# Docking a four-helix minibinder against a DUF3599 family protein

## The starting design and how it sat

The target was a DUF3599 family protein from an unclassified Exiguobacterium; the sequence shown may be one domain of it. The binder was a 78-residue minibinder built from helices. All structures, contacts and outcomes described here were computed by a structure prediction model, and no assay has tested them.

Target sequence: MAFEEMLSDRCTIKRQIPLEPSYDDYGNPVTETTLGTIATNVPCYMVRKTHDLIQSTSYQTLRENWKVTFPIDADVQVNDILIIDDMELVAGTPRNVKDHHLSVFATQDIAL

Starting binder sequence: SDDEEQRRRELRMFKNMLMMLLREMGVFEMLSGLVQRIIDNGADEKVVDEIERELKKQPSPHVDAALYNLYEIAELLQ

The predicted pose of the binder on its target:
Amino acid sequence: MAFEEMLSDRCTIKRQIPLEPSYDDYGNPVTETTLGTIATNVPCYMVRKTHDLIQSTSYQTLRENWKVTFPIDADVQVNDILIIDDMELVAGTPRNVKDHHLSVFATQDIAL
Amino acid sequence: SDDEEQRRRELRMFKNMLMMLLREMGVFEMLSGLVQRIIDNGADEKVVDEIERELKKQPSPHVDAALYNLYEIAELLQ
């Protein structure tokens, strides 16, 4: 069994990309961003799910935590939007695991 | 707890896969005891490194898959 055969999930990666810079009335640079698609059909594997209850006086949020394994050469960055199986996850900082693969913790917040 | 039960299921899955790969690679008798040792006693870095070194010596197409399962087991046992 090859390692690539274990990566059975497919990910679309989206990222905020800067637009052409402009300037305000005071000459200060203004940089806007847009959400762009970085890659599609990126092989990955979602392996672990935990959840945390985040509670305030007015509402509760369930934070779903995922671990997503990517090939070592995948272009994933912190705060990327990872779309896997119709879920949208916010990527944490990718961790290089022994130059073998990337491990990315990613979260989804669900209002209760 | 549900989190601990999930962790135990994942550990069993990665262990079973790694043991199967060790058999396919012809190194089950050499390495299975070391793998069971980290399962039973925790992921001692020296033991994990020894398993990693021995896996990397094998001329098998299964080495990368075996390494993946080893690294997942080690992480779950931290």

In the modelled complex, helix 4 of the binder did most of the work. Its Tyr68 lay against the target's Phe3, Met6, Thr69 and His101, while its Tyr71 covered Val97, Lys98, His100 and His101. Between them, Ala65 sat on the target's Met6 and Leu67 on His100. The backbone of the binder's Asp64 hydrogen-bonded to His100, and the side chain of His62 hydrogen-bonded to the backbone of the target's Met1.

Acidic residues framed this patch. The binder's Glu72 and Glu75 formed salt bridges with the target's Lys67, and Glu75 also paired with Arg95. On helix 3, Asp49 and Glu52 both paired with the target's Lys98. Helix 1 contributed Met17, which rested on the target's Met1 and Met6.

## Helix 4 over the histidines, and the edges of helices 1 and 3

The first variant combined methionine 13 to asparagine with tyrosine 71 to glycine. The pair was predicted to render the binder much less potent at binding the target. In the template, Met13 had only a marginal contact with the target's Tyr45, whereas Tyr71 covered four target residues. With both changed, the model could no longer place the binder reliably. Glycine has no side chain to replace the lost tyrosine surface, a likely contributor, though the two substitutions were not separated. The template was kept.

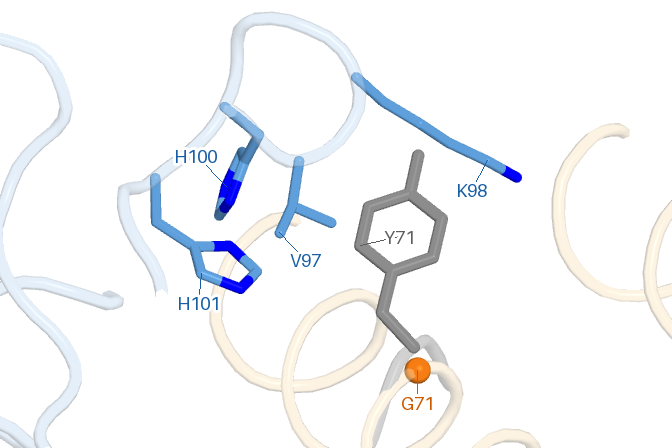
Tyrosine 71 to glycine, with the old side chain in gray, the new residue in orange and the target's Val97, Lys98, His100 and His101 in blue. Throughout, dashed lines are the polar contacts of just the one model drawn; the text goes by what most predictions agree on, which may be fewer bonds.

The second variant carried leucine 67 to asparagine and tyrosine 68 to leucine. Introducing this pair into the binder was predicted to lower its affinity for the target by a large margin. Leu67 had packed against the target's His100, and Tyr68 had touched Phe3, Met6, Thr69 and His101. The variant had no dependable docked arrangement, so its new contacts cannot be read. Putting polar asparagine in place of a greasy residue and removing an aromatic ring may both have hurt. The template stood.

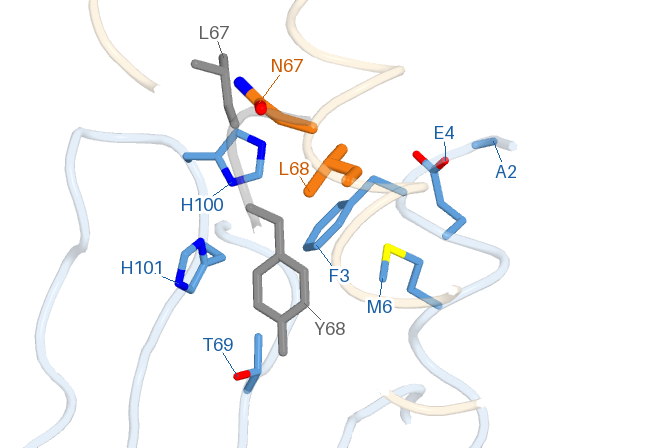
Tyrosine 68 to leucine and leucine 67 to asparagine, laid onto the earlier design's pose, near the target's Ala2, Phe3, Glu4, Met6, Thr69, His100 and His101.

The third variant joined aspartate 3 to glutamine with aspartate 49 to glycine. Note: this pair was expected to leave the complex with the target essentially unchanged. Asp3 had made only slight contact with the target's Lys49 and Thr50, and Gln3 kept a slight one with Thr50. Asp49 lost its salt bridge with Lys98, and the neighboring Glu52 lost its own bridge to the same lysine. Those charge pairs may therefore add little in this setting. With no gain, the template was retained.

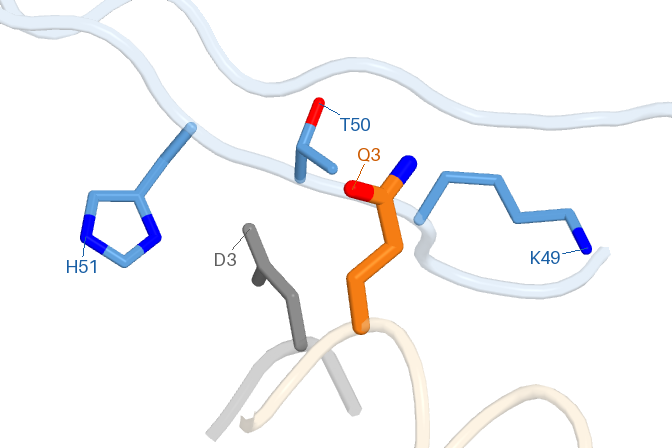
Aspartate 3 to glutamine, beside the target's Lys49, Thr50 and His51.

## The lysine edges and the aromatic positions

Next came glutamate 10 to arginine with glutamate 52 to glutamine. Together they were predicted to render the binder less potent at binding the target. Glu10 had been near the target's Val47, Arg48 and Lys49 without firm contact. Arg10 packed on Val47 but brought a positive charge close to Lys49, and that repulsion is a plausible cost. Gln52 kept only a faint contact with Lys98 in place of a salt bridge. The shares of the two changes remain unknown, and the template did not move.

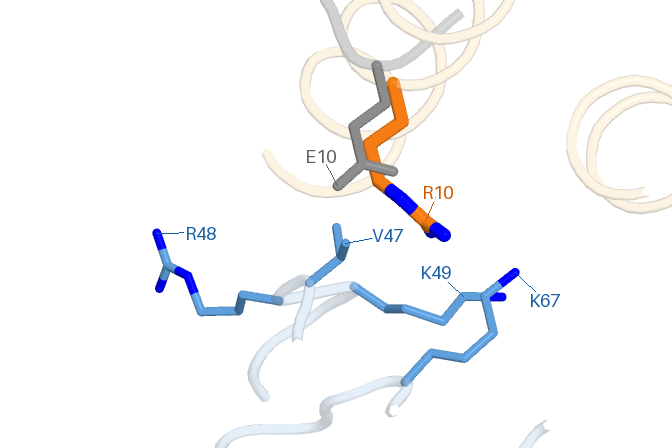
Glutamate 10 to arginine, near the target's Val47, Arg48, Lys49 and Lys67.

The following variant paired tyrosine 71 to phenylalanine with leucine 76 to valine. Introducing the two into the binder was predicted to lower its affinity for the target. Phe71 kept all four of the tyrosine's target contacts, and position 76 had no steady target contact before or after. Elsewhere, Glu72 gained a hydrogen bond to His101 and Glu75 packed on Arg95, while Met17 left Met1 and Asp64 lost its packing on His100. This mixed exchange does not explain the result. The template stayed in place.

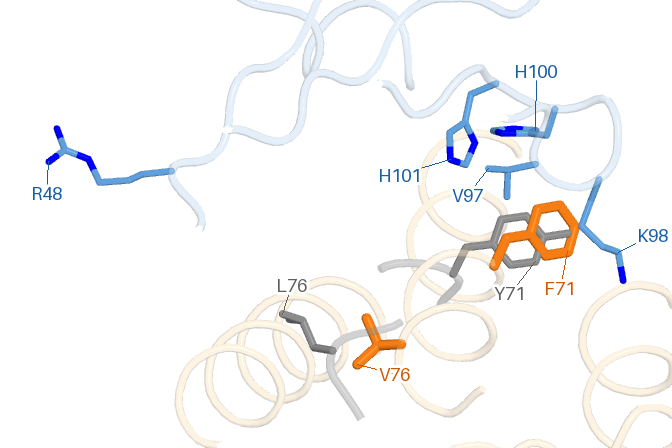
Tyrosine 71 to phenylalanine and leucine 76 to valine, with the target's Arg48, Val97, Lys98, His100 and His101.

Methionine 13 to arginine and tyrosine 68 to tryptophan were then tried together. Note: the pair was expected to strengthen the complex with the target. Arg13 packed on the target's Tyr45 and hydrogen-bonded to it, where Met13 had made only marginal contact. Trp68 kept every contact of Tyr68 and added Leu7 and Tyr45. Glu10 also packed on Val47, although Met17 lost Met1. Tryptophan's larger aromatic surface probably helped, but the credit must be shared. This variant became the new template, carrying Arg13 and Trp68.

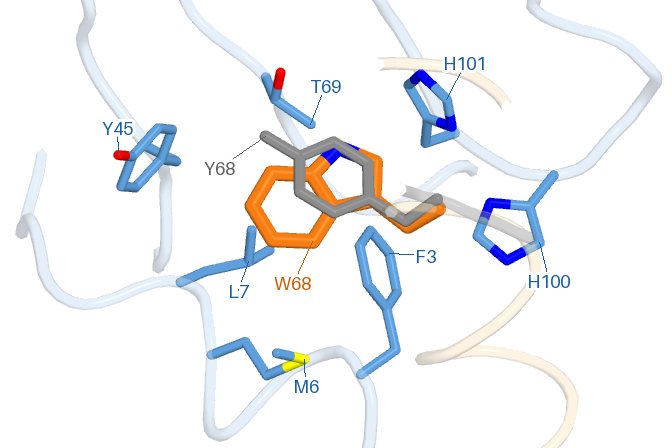
Tyrosine 68 to tryptophan, among the target's Phe3, Met6, Leu7, Tyr45, Thr69, His100 and His101.

## Acidic contacts and the tryptophan pocket

On that template, glutamate 10 to isoleucine was combined with glutamate 52 to arginine. The combination was predicted to render the binder much less potent at binding the target. Glu10 had packed on Val47 and formed a salt bridge with Lys49; Glu52 had paired with Lys98. The model found no trustworthy pose for the variant. Both substitutions removed a negative charge facing a target lysine, which probably mattered, but neither was tested alone. The template was unchanged.

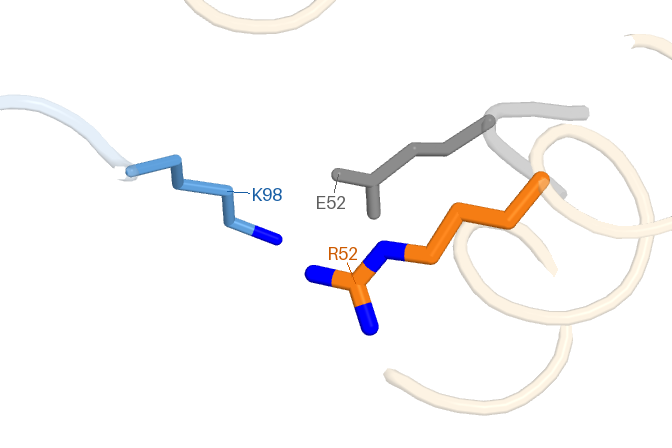
Glutamate 52 to arginine, laid onto the earlier design's pose, near the target's Lys98.

Proline 61 to leucine, in the loop before helix 4, was next joined with tryptophan 68 to methionine. Introducing both into the binder was predicted to lower its affinity for the target drastically. Pro61 had only grazed the target's Met1, while Trp68 had touched six target residues. The binder's placement became unreliable. Methionine is greasy but lacks an aromatic ring, so it may not have filled the tryptophan's role; the loop change could also have contributed. The template was kept.

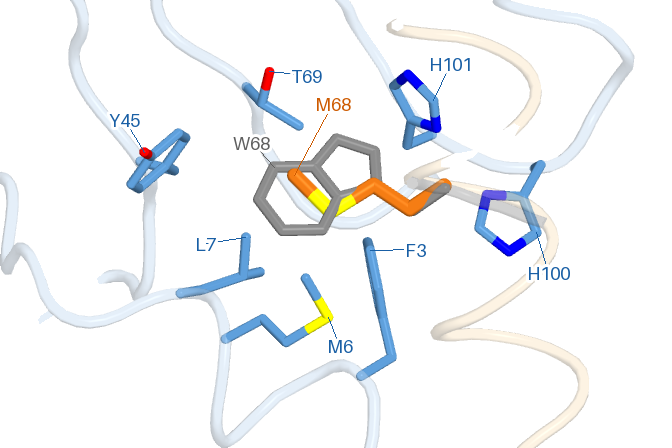
Tryptophan 68 to methionine, near the target's Phe3, Met6, Leu7, Tyr45, Thr69, His100 and His101.

Another variant put tryptophan 68 to leucine alongside glutamate 75 to aspartate. Note: this pair was expected to weaken the complex with the target greatly. Here the contacts could be read. Asp75 preserved the salt bridges with Lys67 and Arg95, but Leu68 packed only on Phe3. Asp64 gained Phe3 and lost its packing on His100, and Glu72 gained a hydrogen bond to Thr69. Leucine's smaller surface is the likelier source of the loss, although the pair was not split. The template remained as it was.

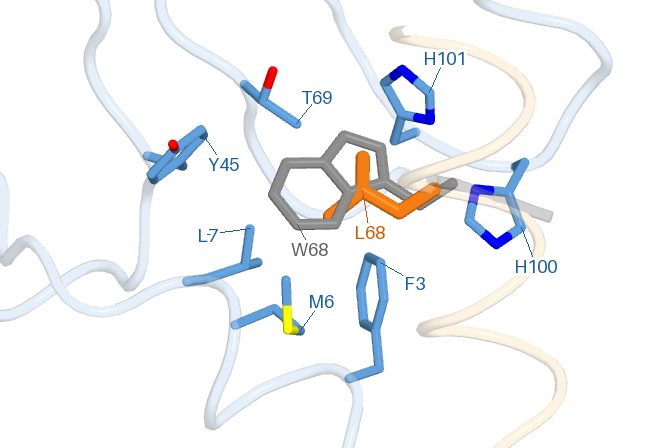
Tryptophan 68 to leucine, with the target's Phe3, Met6, Leu7, Tyr45, Thr69, His100 and His101.

## The aliphatic and small positions of helix 4

Leucine 67 to isoleucine was tested alone. It was predicted to render the binder less potent at binding the target. Both side chains packed on the target's His100, so the contacts do not account for the drop. Isoleucine has the same size and greasiness but branches closer to the backbone, and that difference in shape may have mattered. Leu67 stayed in the template.

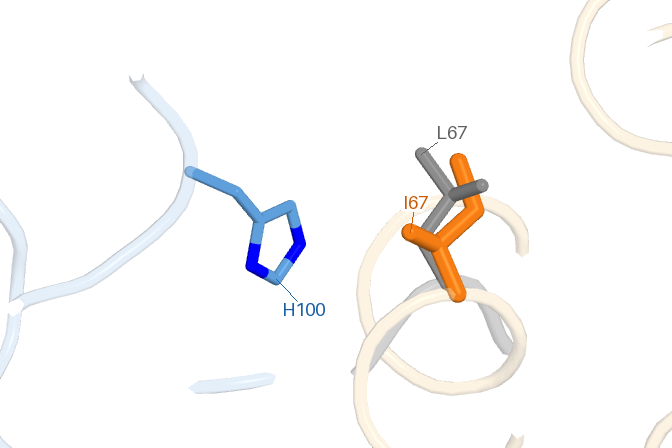
Leucine 67 to isoleucine, against the target's His100.

The next variant held glutamate 10 to leucine and alanine 65 to leucine. Introducing the two into the binder was predicted to lower its affinity for the target sharply. Glu10 had held Lys49 and packed on Val47, and the small Ala65 had sat on Met6. No reliable docking survived. Leucine's extra bulk at position 65 may have crowded the interface, but losing the charge at position 10 could have counted too. The template was not replaced.

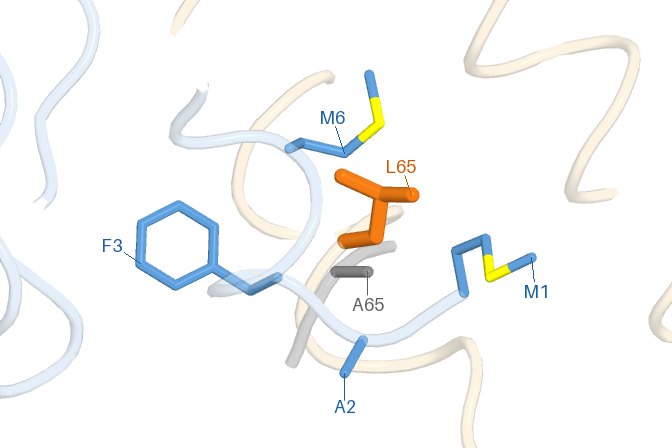
Alanine 65 to leucine, near the target's Met1, Ala2, Phe3 and Met6.

Aspartate 3 to alanine was then combined with tyrosine 71 to isoleucine. Note: the pair was expected to weaken the complex with the target severely. Asp3 had made only light contact with Lys49, Thr50 and His51, while Tyr71 had packed on Lys98, His100 and His101. The variant could not be docked with confidence. Isoleucine offers no aromatic surface to the histidines, a reasonable but unisolated explanation. The template held.

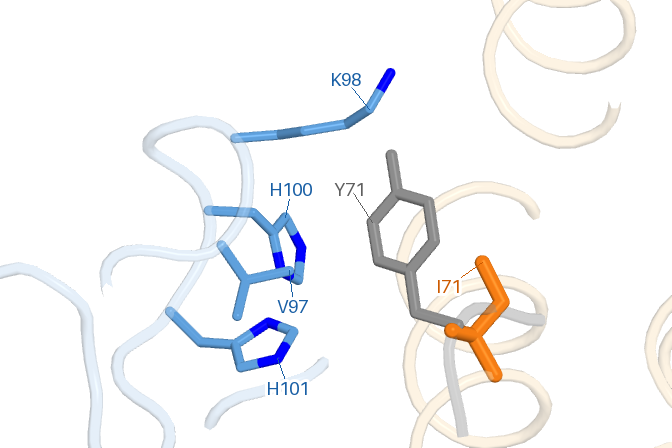
Tyrosine 71 to isoleucine, beside the target's Val97, Lys98, His100 and His101.

Alanine 65 to isoleucine followed as a single substitution. It was predicted to render the binder far less potent at binding the target. Ile65 actually gained contacts, packing on Met1, Ala2 and Phe3 as well as Met6. Yet Met17 and Trp68 both lost Met6, and Trp68 also lost His101. The added bulk probably displaced better-placed neighbors. Touching more residues was no advantage here, and Ala65 was kept.

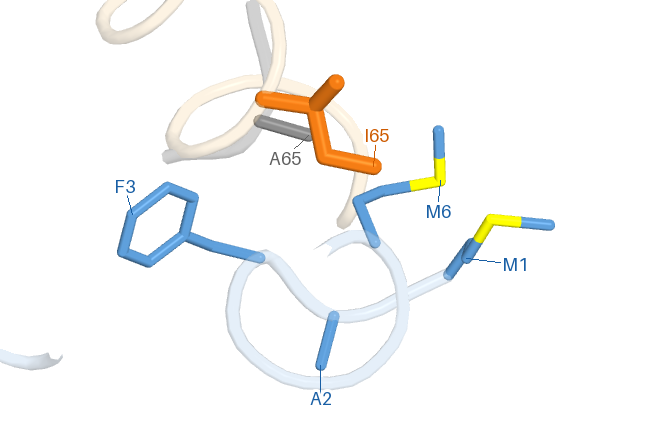
Alanine 65 to isoleucine, among the target's Met1, Ala2, Phe3 and Met6.

## Helix 1 over Tyr45, and the His100 edge

Methionine 17 to tryptophan was made alone. Introducing it into the binder was predicted to raise its affinity for the target. Met17 had packed on the target's Met6; Trp17 kept that contact and added Tyr45, while Arg13 gave up its packing on Tyr45. A large aromatic side chain spanning both residues is a plausible source of the gain. Trp17 was carried forward into the template.

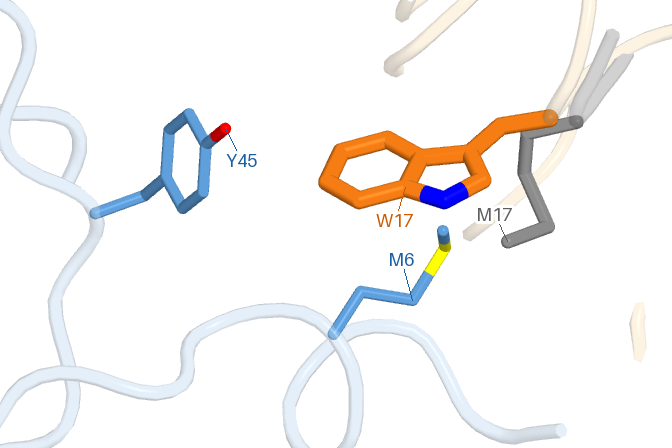
Methionine 17 to tryptophan, with the target's Met6 and Tyr45.

Leucine 67 to isoleucine was tried again, now beside Trp17. Note: the substitution was expected to weaken the complex with the target. Packing on His100 again survived. Glu10 gained a hydrogen bond to Tyr45 but lost its salt bridge with Lys49, Gln6 lost its hydrogen bond to the backbone of Arg48, and Tyr71 lost His101. The branched shape may have shifted the helix packing slightly, as the earlier test allowed. The template kept Leu67.

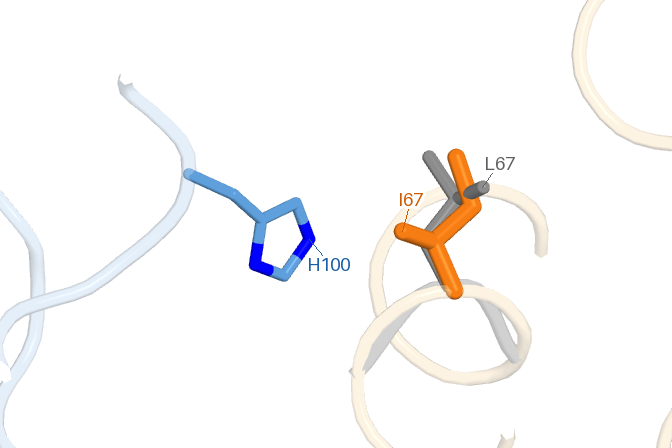
Leucine 67 to isoleucine in the later template, against the target's His100.

Aspartate 64 to phenylalanine and leucine 67 to histidine came next, as a pair. They were predicted to render the binder much less potent at binding the target. Position 64 had hydrogen-bonded to His100 through its backbone, and Leu67 had packed on the same histidine. The variant lost any dependable pose. Bulky phenylalanine and polar histidine are both poor matches for the residues they replaced, but their effects cannot be divided. The template was retained.

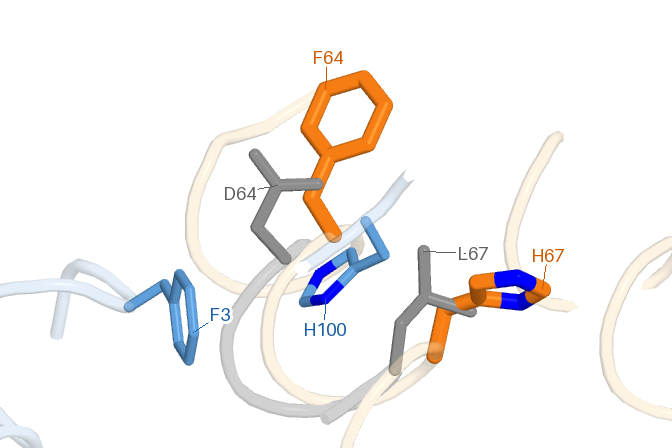
Aspartate 64 to phenylalanine and leucine 67 to histidine, laid onto the earlier design's pose, near the target's Phe3 and His100.

Phenylalanine 14 to arginine was then paired with aspartate 64 to serine. Introducing both into the binder was predicted to raise its affinity for the target. Phe14 had packed on Tyr45, whereas Arg14 only skimmed Tyr45 and Val47. Ser64 kept the backbone hydrogen bond to His100 and added one from its side chain. Asp2 gained a salt bridge with Arg48, Asp3 a hydrogen bond to His51, and Trp68 packing on His100; Tyr71 lost His101. The small, polar serine may have helped at His100, but the gain belongs to the pair. Arg14 and Ser64 joined the template.

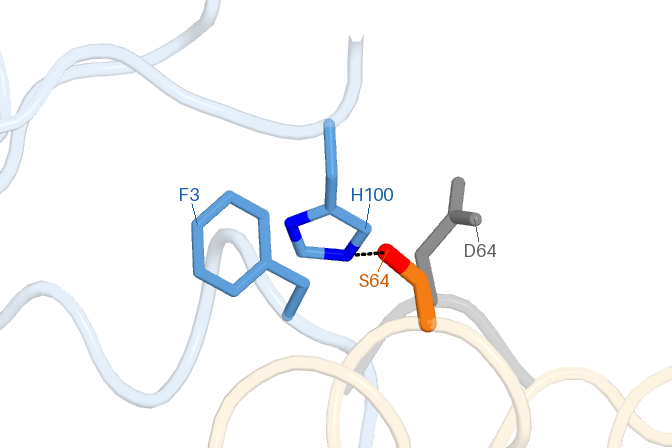
Aspartate 64 to serine, near the target's Phe3 and His100.

Arginine 14 to tyrosine was tested alone on this template. Note: it was expected to weaken the complex with the target dramatically. Arg14 had made only slight contact with Tyr45 and Val47, yet the tyrosine variant had no reliable pose. Those contacts do not explain so large a loss, and aromaticity alone cannot be blamed, since earlier templates carried Phe14. Arg14 was kept.

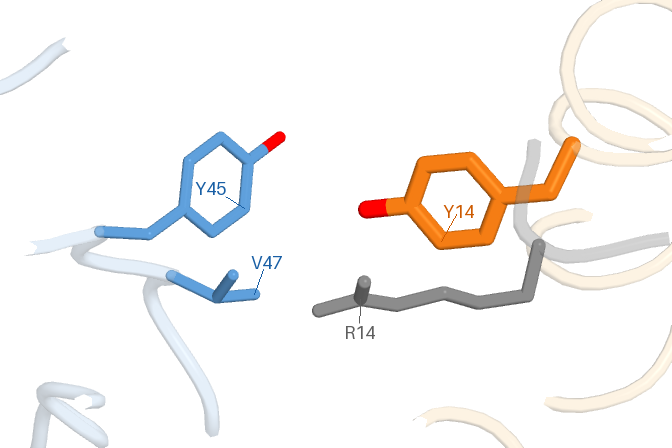
Arginine 14 to tyrosine, laid onto the earlier design's pose, near the target's Tyr45 and Val47.

## The final design

The best design overall was the template carrying Arg13, Arg14, Trp17, Ser64 and Trp68. It was predicted to bind far better than the starting design, with a confidently modelled interface.

Final binder sequence: SDDEEQRRRELRRRKNWLMMLLREMGVFEMLSGLVQRIIDNGADEKVVDEIERELKKQPSPHVSAALWNLYEIAELLQ

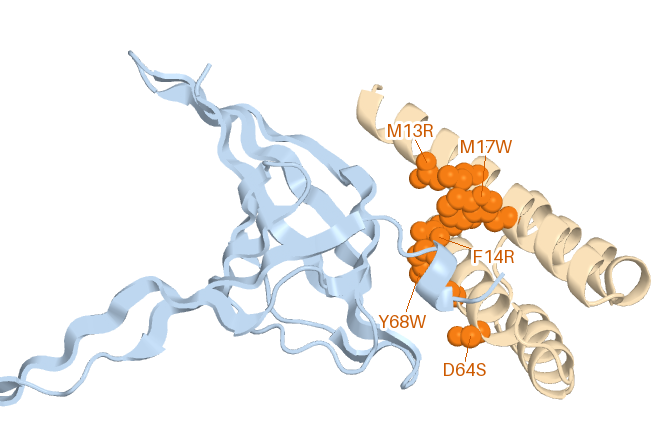
The whole final complex, with the target in pale blue, the binder in pale orange and the side chains that differ from the start as orange spheres.

## What this target wants from a binder

The predictions favor a broad aromatic anchor at binder position 68, facing the target's Phe3, Met6, Leu7, Tyr45, Thr69 and the two histidines. Tryptophan did best there, in a paired change; leucine and methionine appeared only in variants that fared much worse. Position 17 also favored tryptophan, over Met6 and Tyr45, and that gain was isolated. At position 71, tyrosine is the safest choice: phenylalanine, isoleucine and glycine all came with losses, though always beside another substitution.

Between these anchors, fit mattered more than bulk. Position 65 favored alanine, since isoleucine alone was strongly unfavorable. Position 67 favored leucine: isoleucine alone was worse in two templates, and asparagine and histidine occurred in failing pairs. Position 64 appears to suit a small polar residue beside His100, although serine's benefit was not separated from that of Arg14.

Around the rim, the target's lysines and arginines favor acidic partners. Glu10 faced Lys49, and every replacement there accompanied a loss. Glu72 and Glu75 faced Lys67, with Glu75 also reaching Arg95. The evidence around Lys98 is weaker: Glu52 is a sensible choice, but one variant lost both salt bridges to that lysine at no predicted cost. On helix 1, arginine suited position 13, next to Tyr45, within a successful pair, and position 14 favored arginine over tyrosine for reasons the contacts leave open.

The things to avoid are therefore positive charge facing the target's lysines, extra bulk at position 65, and the loss of aromatic surface at positions 68 and 71.